# Fitting an antibody to profilin, mutation by mutation

A loop glutamate on profilin from Streptomycetaceae sits where the two chains of an antibody Fv meet, with a salt bridge to an arginine from each. Other antibody loops reach a nearby helix and several strands. All structures and binding outcomes here are computed, not measured.

The target: MSWEPSCEGIVQSTPGVDAVFLADLSGSLYGTSDAAHWHPSPQETKEIVQTVRDPEATPRLAVQGENYALTARQDDTVIGKKDDKAIVAVATNKIVIVARVDENAAPQALRKLQTYAAENAS

The starting antibody: VH: EVQLVQSGAEVKKPGESLKISCKGSGYSSTDGRMGWVRQMPGKGLEWMGIINMDLDFTRYSPSFQGQVTISADKSITTAYLQWSSLKASDTAMYYCARRERRGINTFDYWGQGTLVTVSS VL: DIVMTQTPLSSPVTLGQPASISCRSSQSLEMELGQTFLSWLQQRPGQPPRLLIYKASNRLSGVPDRFSGSGAGTDFTLKISRVEAEDVGVYYCMQALQVPRTFGGGTKVEIK

Predicted complex (target, then binder):
């Protein structure tokens, strides 16, 4: 199943979000809205999933070698920041949704991603 | 209901190996995060490390890295703490505790403890 | 490591009177979104630790309402509004923001 239309749909419908990827809970990438600039390695994906799903994991939030420092954690959600950009990651029982956002849009993006996750976590 | 049941008390000599266990029940397998805490006689609590059975990784306190091995058998929701060669200074009470990862987001259920006594 | 400092070390209290326990961390235990990674544990004589308060101020279900937690940043307080005989034991604060997880040194509450 291709998840790329879902990633593109989230970007288009969510102000301040410029890229999204989806992965399963083992860290395997389902798809990305920006293969050139938002394409994690398998190791990066696994580490993001571990960071989101386990507060005991070493926090590691990197995509294409760009590291985001963990600044917020609530339930199955993390926010990391680098310069004027943020990474927002939300997990469900089946998938993780990972967005690159403008730093000041992170709270709004979080709410939208949580809504998407709730609607698609069946 | 959530329960953590630890293996029974141990009396050992220096140099012997030991593996103690903590079996969890009454919760989802996705919450298989089991920490170990040492309490030396008359002393406070020290976090030793934790294993995540679901994501299959282990983390150690720097003070205990290389001193013990934390492992698990997720098919029976059991975590283990083991020593290859016990020292008298390992005499202590050892607790397991479950890390809840969402709403509470701390160690919410604790085992009854396993007393380990190491003496000549 | 985050150092957790508890005071007092011992708190002898007359039955029915309040007790107050302080915990100070060497760095802030708060993240953005208002999450505070501070909890309080009770250890009665001869028993394992028991969680009382999580996220600085939230009482775990089944914990009597005479227990309350407060504080933010680096400064936290556990209060027992009226001490009962069953409240005798050692109380620990614990941070879960960073590995290693660290505990305060403990405060012994006892009836005088």
């Amino acid at each position: 199943m291709s998840w790329e239309p879902s990633c593109e749909g989230i970007v288009q419908s969510t102000p301040g979000v410029d890229a999204v990827f989806l992965a399963d809970l083992s860290g395997s990438l389902y798809g990305t809205s920006d293969a050139a600039h938002w394409h994690p390695s398998p190791q990066e994906t696994k580490e993001i999933v571990q960071t989101v799903r386990d507060p005991e994991a070493t926090p590691r939030l990197a995509v294409q070698g760009e590291n985001y420092a963990l600044t917020a954690r609530q339930d199955d959600t993390v926010i990391g920041k680098k310069d004027d950009k943020a990474i927002v990651a939300v997990a469900t029982n089946k998938i993780v949704i990972v967005a690159r956002v403008d730093e000041n849009a992170a709270p709004q993006a979080l709410r939208k991603l949580q809504t998407y996750a709730a609607e698609n976590a069946s | 209901e959530v329960q953590l049941v630890q293996s029974g008390a141990e009396v050992k000599k220096p140099g012997e190996s030991l593996k103690i266990s903590c079996k969890g029940s009454g919760y989802s397998s996705t919450d298989g995060r089991m920490g170990w805490v040492r309490q030396m006689p008359g002393k406070g609590l020290e976090w030793m490390g934790i294993i995540n059975m679901d994501l299959d990784f282990t983390r150690y306190s720097p003070s205990f890295q290389g001193q013990v091995t934390i492992s698990a058998d997720k098919s029976i929701t059991t975590a283990y703490l083991q020593w290859s060669s016990l020292k008298a200074s390992d005499t202590a009470m050892y607790y397991c505790a479950r890390r809840e990862r969402r709403g509470i987001n701390t160690f919410d259920y604790w085992g009854q403890g396993t007393l380990v006594t190491v003496s000549s | 490591d985050i150092v957790m400092t508890q005071t007092p070390l011992s708190s002898p209290v007359t039955l029915g009177q309040p007790a107050s326990i302080s915990c100070r961390s060497s760095q802030s235990l708060e993240m953005e979104l208002g999450q505070t990674f501070l909890s309080w544990l009770q250890q009665r004589p001869g028993q394992p630790p028991r969680l009382l308060i999580y996220k600085a101020s939230n009482r775990l279900s089944g914990v009597p309402d005479r227990f309350s937690g407060s504080g933010a940043g680096t400064d936290f307080t556990l209060k027992i509004s009226r001490v009962e005989a069953e409240d005798v034991g050692v109380y620990y604060c614990m941070q879960a923001l960073q590995v290693p997880r660290t505990f305060g040194g403990g405060t012994k509450v006892e009836i005088k």

Numbering runs sequentially along each chain, not by an antibody scheme. Each mutant is built on, and compared with, the best design so far: the working design.

## 1. Heavy-chain Arg102Leu / light-chain Glu32Asp

Heavy-chain Arg102 pairs with target Asp76, while light-chain Glu32 holds target Thr71 and Lys81. What does Arg102Leu/Glu32Asp do to binding?

It weakens predicted binding, and the mutant is dropped. No reliable bound structure emerges. Losing the arginine's salt bridge may matter, but the two mutations cannot be separated.

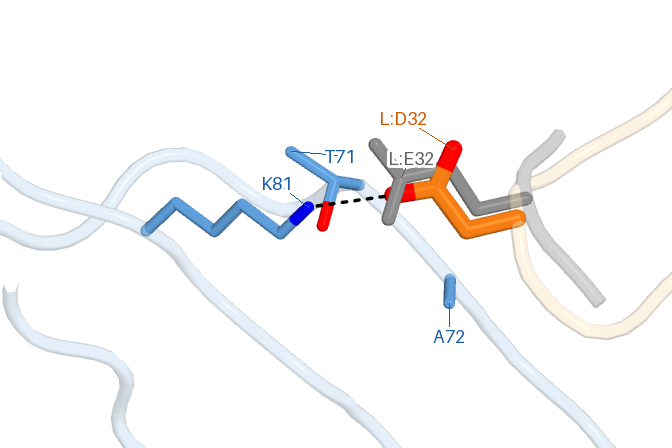
Light-chain Glu32Asp, old side chain gray and new orange, with target Thr71, Ala72 and Lys81 in blue. These views use one predicted model apiece and draw its polar contacts as dashes; the description keeps to bonds found in a majority of the models.

## 2. Light-chain Met31Tyr

Light-chain Met31 lies along the target strand from Leu70 to Arg73. Would the antibody bind better or worse after Met31Tyr?

Far worse, the prediction says, with no convincing placement on the target. Methionine stays, its flexible chain probably fitting where a bulky ring cannot.

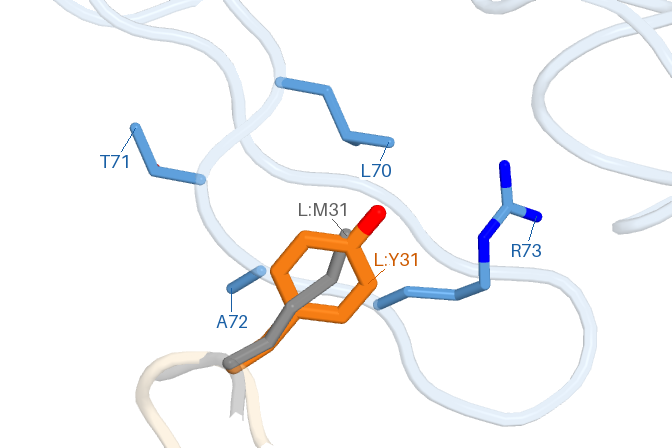
Light-chain Met31Tyr beside target Leu70, Thr71, Ala72 and Arg73.

## 3. Heavy-chain Arg101Ile

Heavy-chain Arg101 touches target Pro55 and pairs with Asp76, but sits near the target's positive Arg53. How does Arg101Ile affect affinity?

Computed affinity shows no discernible change, so arginine remains. Isoleucine still touches Pro55, and relief from charge repulsion may offset the lost salt bridge.

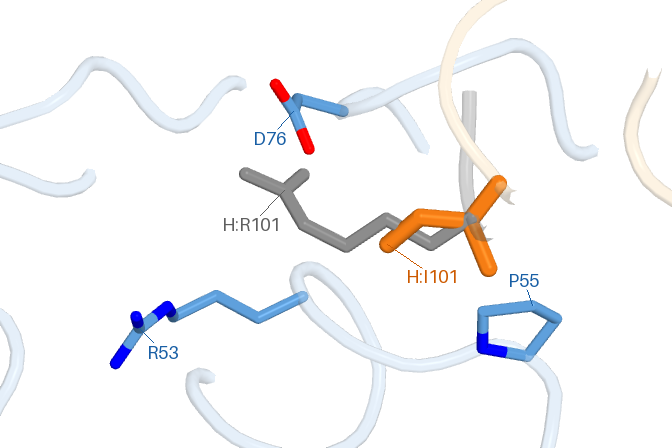
Heavy-chain Arg101Ile with target Arg53, Pro55 and Asp76.

## 4. Heavy-chain Arg59Asn / light-chain Arg101Tyr

Heavy-chain Arg59 hydrogen-bonds to target Thr58 and the Glu56 backbone. Light-chain Arg101 binds the target's Pro55 backbone and Glu56 carboxylate. If the antibody carried Arg59Asn/Arg101Tyr, would binding get stronger?

Yes, it is predicted to, and this becomes the working design. Both new residues nestle against Glu56 and hydrogen-bond to it, asparagine to its backbone. Heavy-chain Arg33 switches its salt bridge from target Asp54 to Glu56. Thinning a crowd of positive charges may help, though neither mutation can take sole credit.

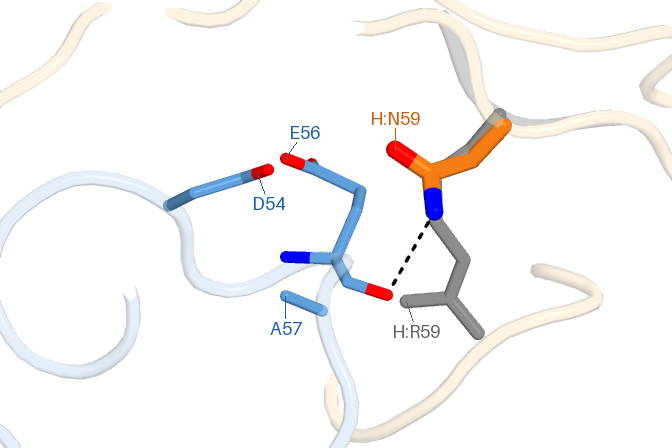
Heavy-chain Arg59Asn with target Asp54, Glu56 and Ala57, the old antibody overlaid on the new pose.

## 5. Light-chain Leu60Phe

Light-chain Leu60 makes no lasting contact with profilin. What is the effect of Leu60Phe?

Neutral: modelled binding is unaltered, and leucine stays. Phenylalanine does not engage the target either, which is probably why.

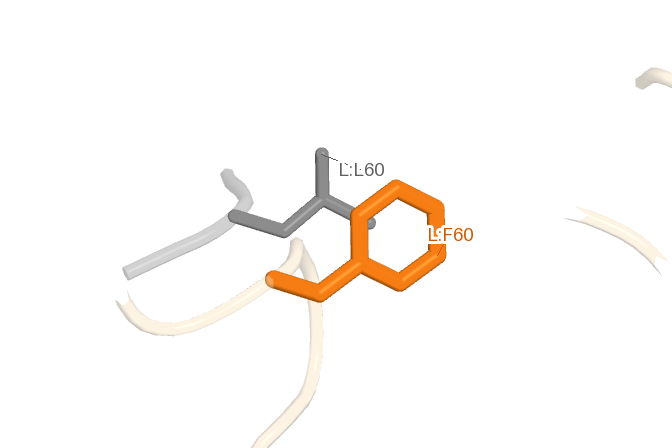
Light-chain Leu60Phe, with no target residue near enough to draw.

## 6. Heavy-chain Asn52His/Asp54Glu/Arg102Tyr

Heavy-chain Asn52 grazes target Arg53 and Asp54, heavy-chain Asp54 pairs with that same Arg53, and heavy-chain Arg102 meets target Asp75 and Asp76. How should the triple mutant rank against the working design?

Far below it in predicted binding, so it is discarded. No dependable complex is available to show why. Tyrosine gives up a charge and adds a rigid ring, but any of the three could be responsible.

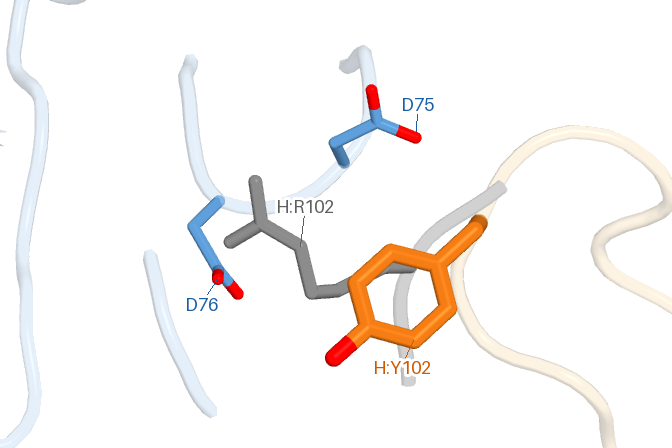
Heavy-chain Arg102Tyr beside target Asp75 and Asp76.

## 7. Light-chain Gln35Glu

Light-chain Gln35 rests against target Gln74. What does Gln35Glu do to binding?

It weakens modelled binding, so glutamine is kept. Glutamate only brushes target Arg73 and Gln74. Since the shape hardly changes, charge is the likely cause, perhaps through repulsion from target Asp75 and Asp76.

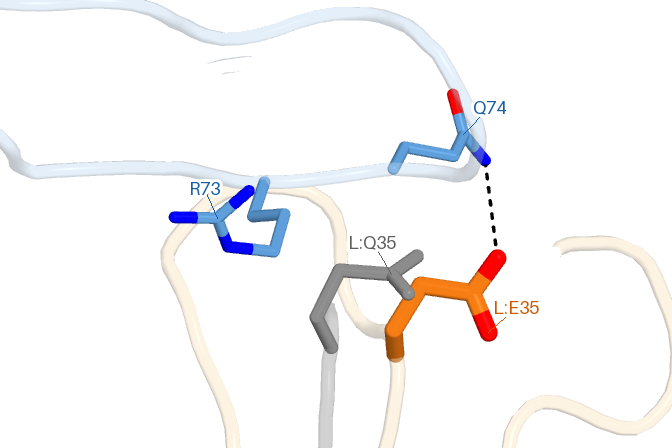
Light-chain Gln35Glu with target Arg73 and Gln74.

## 8. Heavy-chain Arg102Ser

Heavy-chain Arg102 leans on target Asp75 and forms a salt bridge with Asp76. Would binding be better or worse after Arg102Ser?

Better, by prediction, and serine is carried forward. It scarcely reaches Asp75 and loses the bridge, so its own contacts do not explain the gain. The interface may resettle: among other shifts, light-chain Gln35 gains a hydrogen bond to the target's Arg73 backbone.

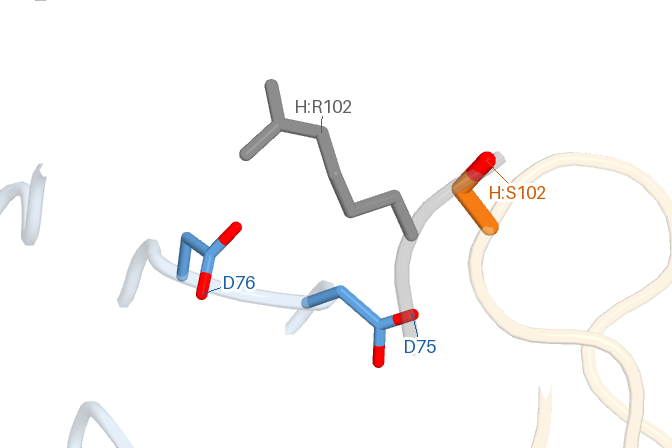
Heavy-chain Arg102Ser beside target Asp75 and Asp76.

## 9. Heavy-chain Phe57Arg

Heavy-chain Phe57 now lies against target Arg53 and Asp54. How does Phe57Arg affect affinity?

Predicted affinity increases, and the mutation joins the working design. Arginine hydrogen-bonds to target Gln50 and forms a salt bridge with target Asp54. This polar helix end seems better served by a charged hydrogen-bond donor than by a nonpolar ring.

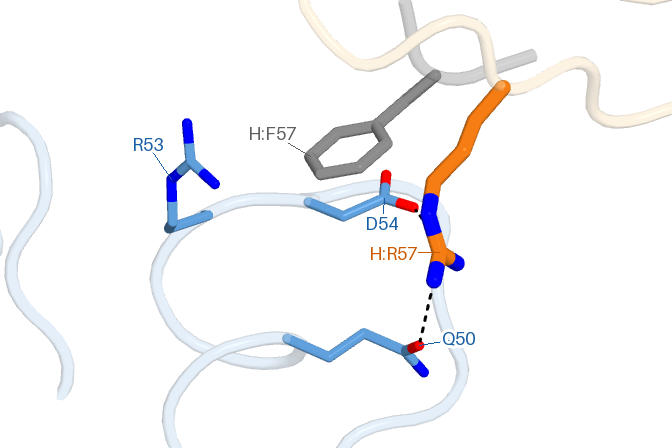
Heavy-chain Phe57Arg with target Gln50, Arg53 and Asp54.

## 10. Heavy-chain Glu100Pro/Ser102Arg / light-chain Glu32Asp

Heavy-chain Glu100 has no stable target contact, and Ser102 skims target Asp75. Light-chain Glu32 holds target Thr71 and Lys81. With all three mutations, would binding get stronger?

Yes, computed binding strengthens, and all three are kept. Arg102 regains its bridge to target Asp76, while Asp32 preserves the glutamate's contacts. The heavy-chain Gly103 backbone now hydrogen-bonds to target Asp75, and light-chain Leu33 reaches target Ile79 and Leu110.

Proline may stiffen the loop into a shape that suits arginine, which would reconcile this with serine's earlier advantage, but no mutant isolates that effect.

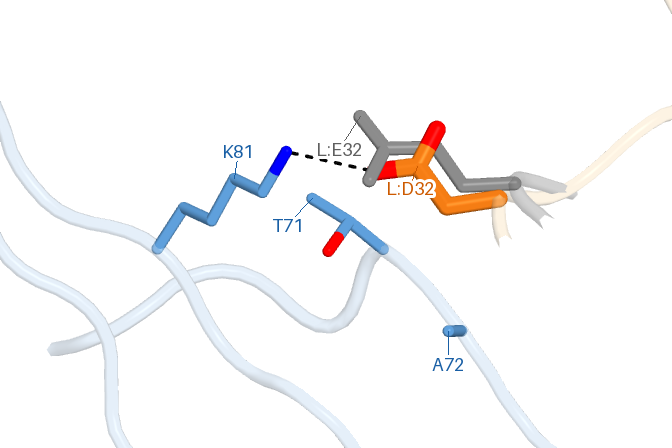
Light-chain Glu32Asp with target Thr71, Ala72 and Lys81.

## 11. Heavy-chain Arg101Met/Gly103Asp / light-chain Asp32Pro

Heavy-chain Arg101 and Gly103 bind target Asp76 and Asp75 respectively, while light-chain Asp32 binds target Lys81 and the Thr71 backbone. What is the effect of these three mutations?

Unfavourable: predicted binding suffers, and the working design stands. Met101 touches target Pro55 but loses the salt bridge. Pro32 still touches Thr71 but gives up its backbone hydrogen bond and salt bridge. Asp103 keeps its backbone bond while putting an acid beside Asp75. Each could contribute.

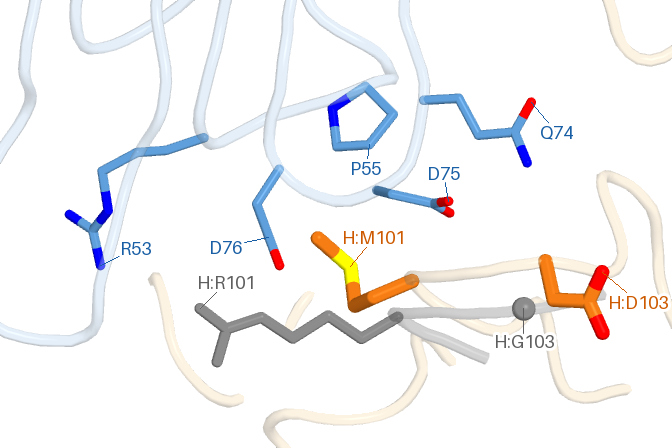
Heavy-chain Arg101Met/Gly103Asp with target Arg53, Pro55, Gln74, Asp75 and Asp76.

## 12. Heavy-chain Asn59Lys

Heavy-chain Asn59 sits against target Glu56 and hydrogen-bonds to its backbone. Where should Asn59Lys rank?

Level with the working design in predicted binding, so asparagine stays. Lysine loses the hydrogen bond but still touches Glu56, whose opposite charge may compensate.

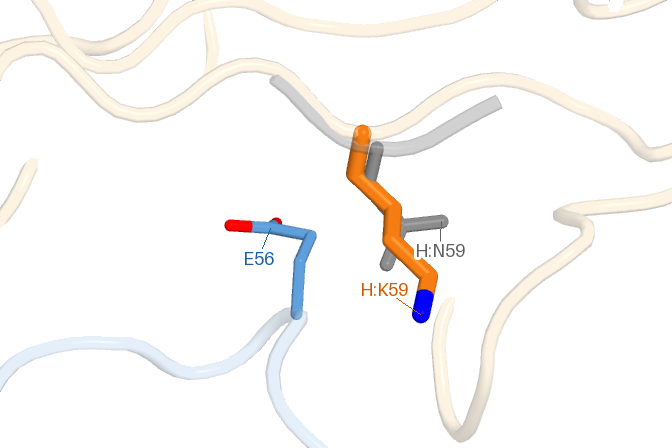
Heavy-chain Asn59Lys beside target Glu56.

## 13. Heavy-chain Asn52His

Heavy-chain Asn52 makes only glancing contact with target Arg53. What does Asn52His do by itself?

Nothing notable; modelled binding holds steady, and the mutation is not kept. Histidine hydrogen-bonds to the Arg53 backbone, while light-chain Leu33 slips off target Leu110. This suggests histidine alone did not sink mutant 6, although the background has since changed.

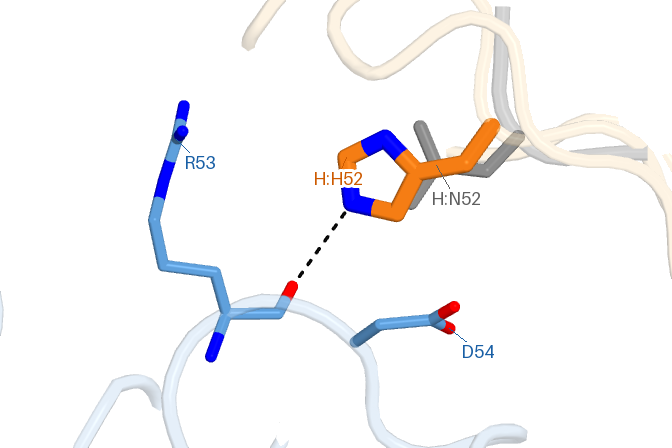
Heavy-chain Asn52His with target Arg53 and Asp54.

## 14. Heavy-chain Asp54Asn

Heavy-chain Asp54 forms a salt bridge with target Arg53. Would the antibody bind better or worse after Asp54Asn?

Neither; binding is expected to be similar, and aspartate remains. Asparagine hardly contacts Arg53, so that bridge appears to contribute little.

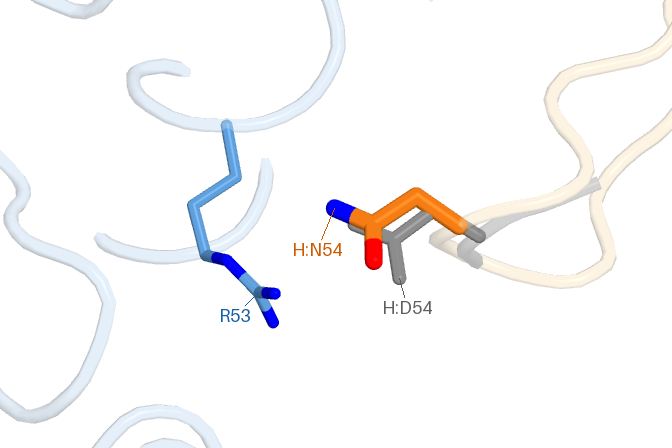
Heavy-chain Asp54Asn beside target Arg53.

## What this profilin wants from a binder

The best design is mutant 10, predicted to bind far better than the start, with a confidently modelled interface. It carries heavy-chain Phe57Arg/Arg59Asn/Glu100Pro and light-chain Glu32Asp/Arg101Tyr.

Its sequence: VH: EVQLVQSGAEVKKPGESLKISCKGSGYSSTDGRMGWVRQMPGKGLEWMGIINMDLDRTNYSPSFQGQVTISADKSITTAYLQWSSLKASDTAMYYCARRPRRGINTFDYWGQGTLVTVSS VL: DIVMTQTPLSSPVTLGQPASISCRSSQSLEMDLGQTFLSWLQQRPGQPPRLLIYKASNRLSGVPDRFSGSGAGTDFTLKISRVEAEDVGVYYCMQALQVPYTFGGGTKVEIK

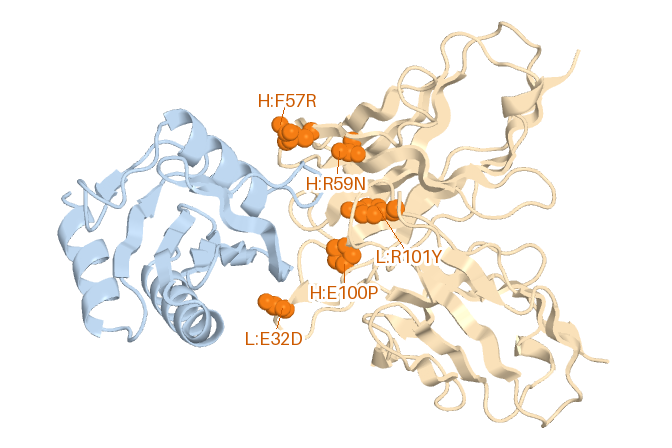
The final complex, with the target pale blue, the antibody pale orange and side chains that differ from the start as orange spheres.

The predictions favor surrounding target Glu56 with a mix of charged and neutral partners: heavy-chain Arg33 and Arg99 for salt bridges, heavy-chain Asn59 and light-chain Tyr101 for hydrogen bonds. They also favor arginine at heavy-chain 57, facing target Gln50 and Asp54.

Along the target strands, they favor flexible methionine at light-chain 31, an acid at 32 for target Lys81, leucine at 33 against the hydrophobic patch, and neutral glutamine at 35. Avoid tyrosine at light-chain 31 and glutamate at 35, and be wary of proline at 32, which cannot donate a backbone hydrogen bond.

Heavy-chain residues 101 to 103 meet target Asp75 and Asp76 with two arginines and a glycine backbone, though the value of those arginines seems to depend on context. Several salt bridges here can be lost at no predicted cost, so judge each by its surroundings.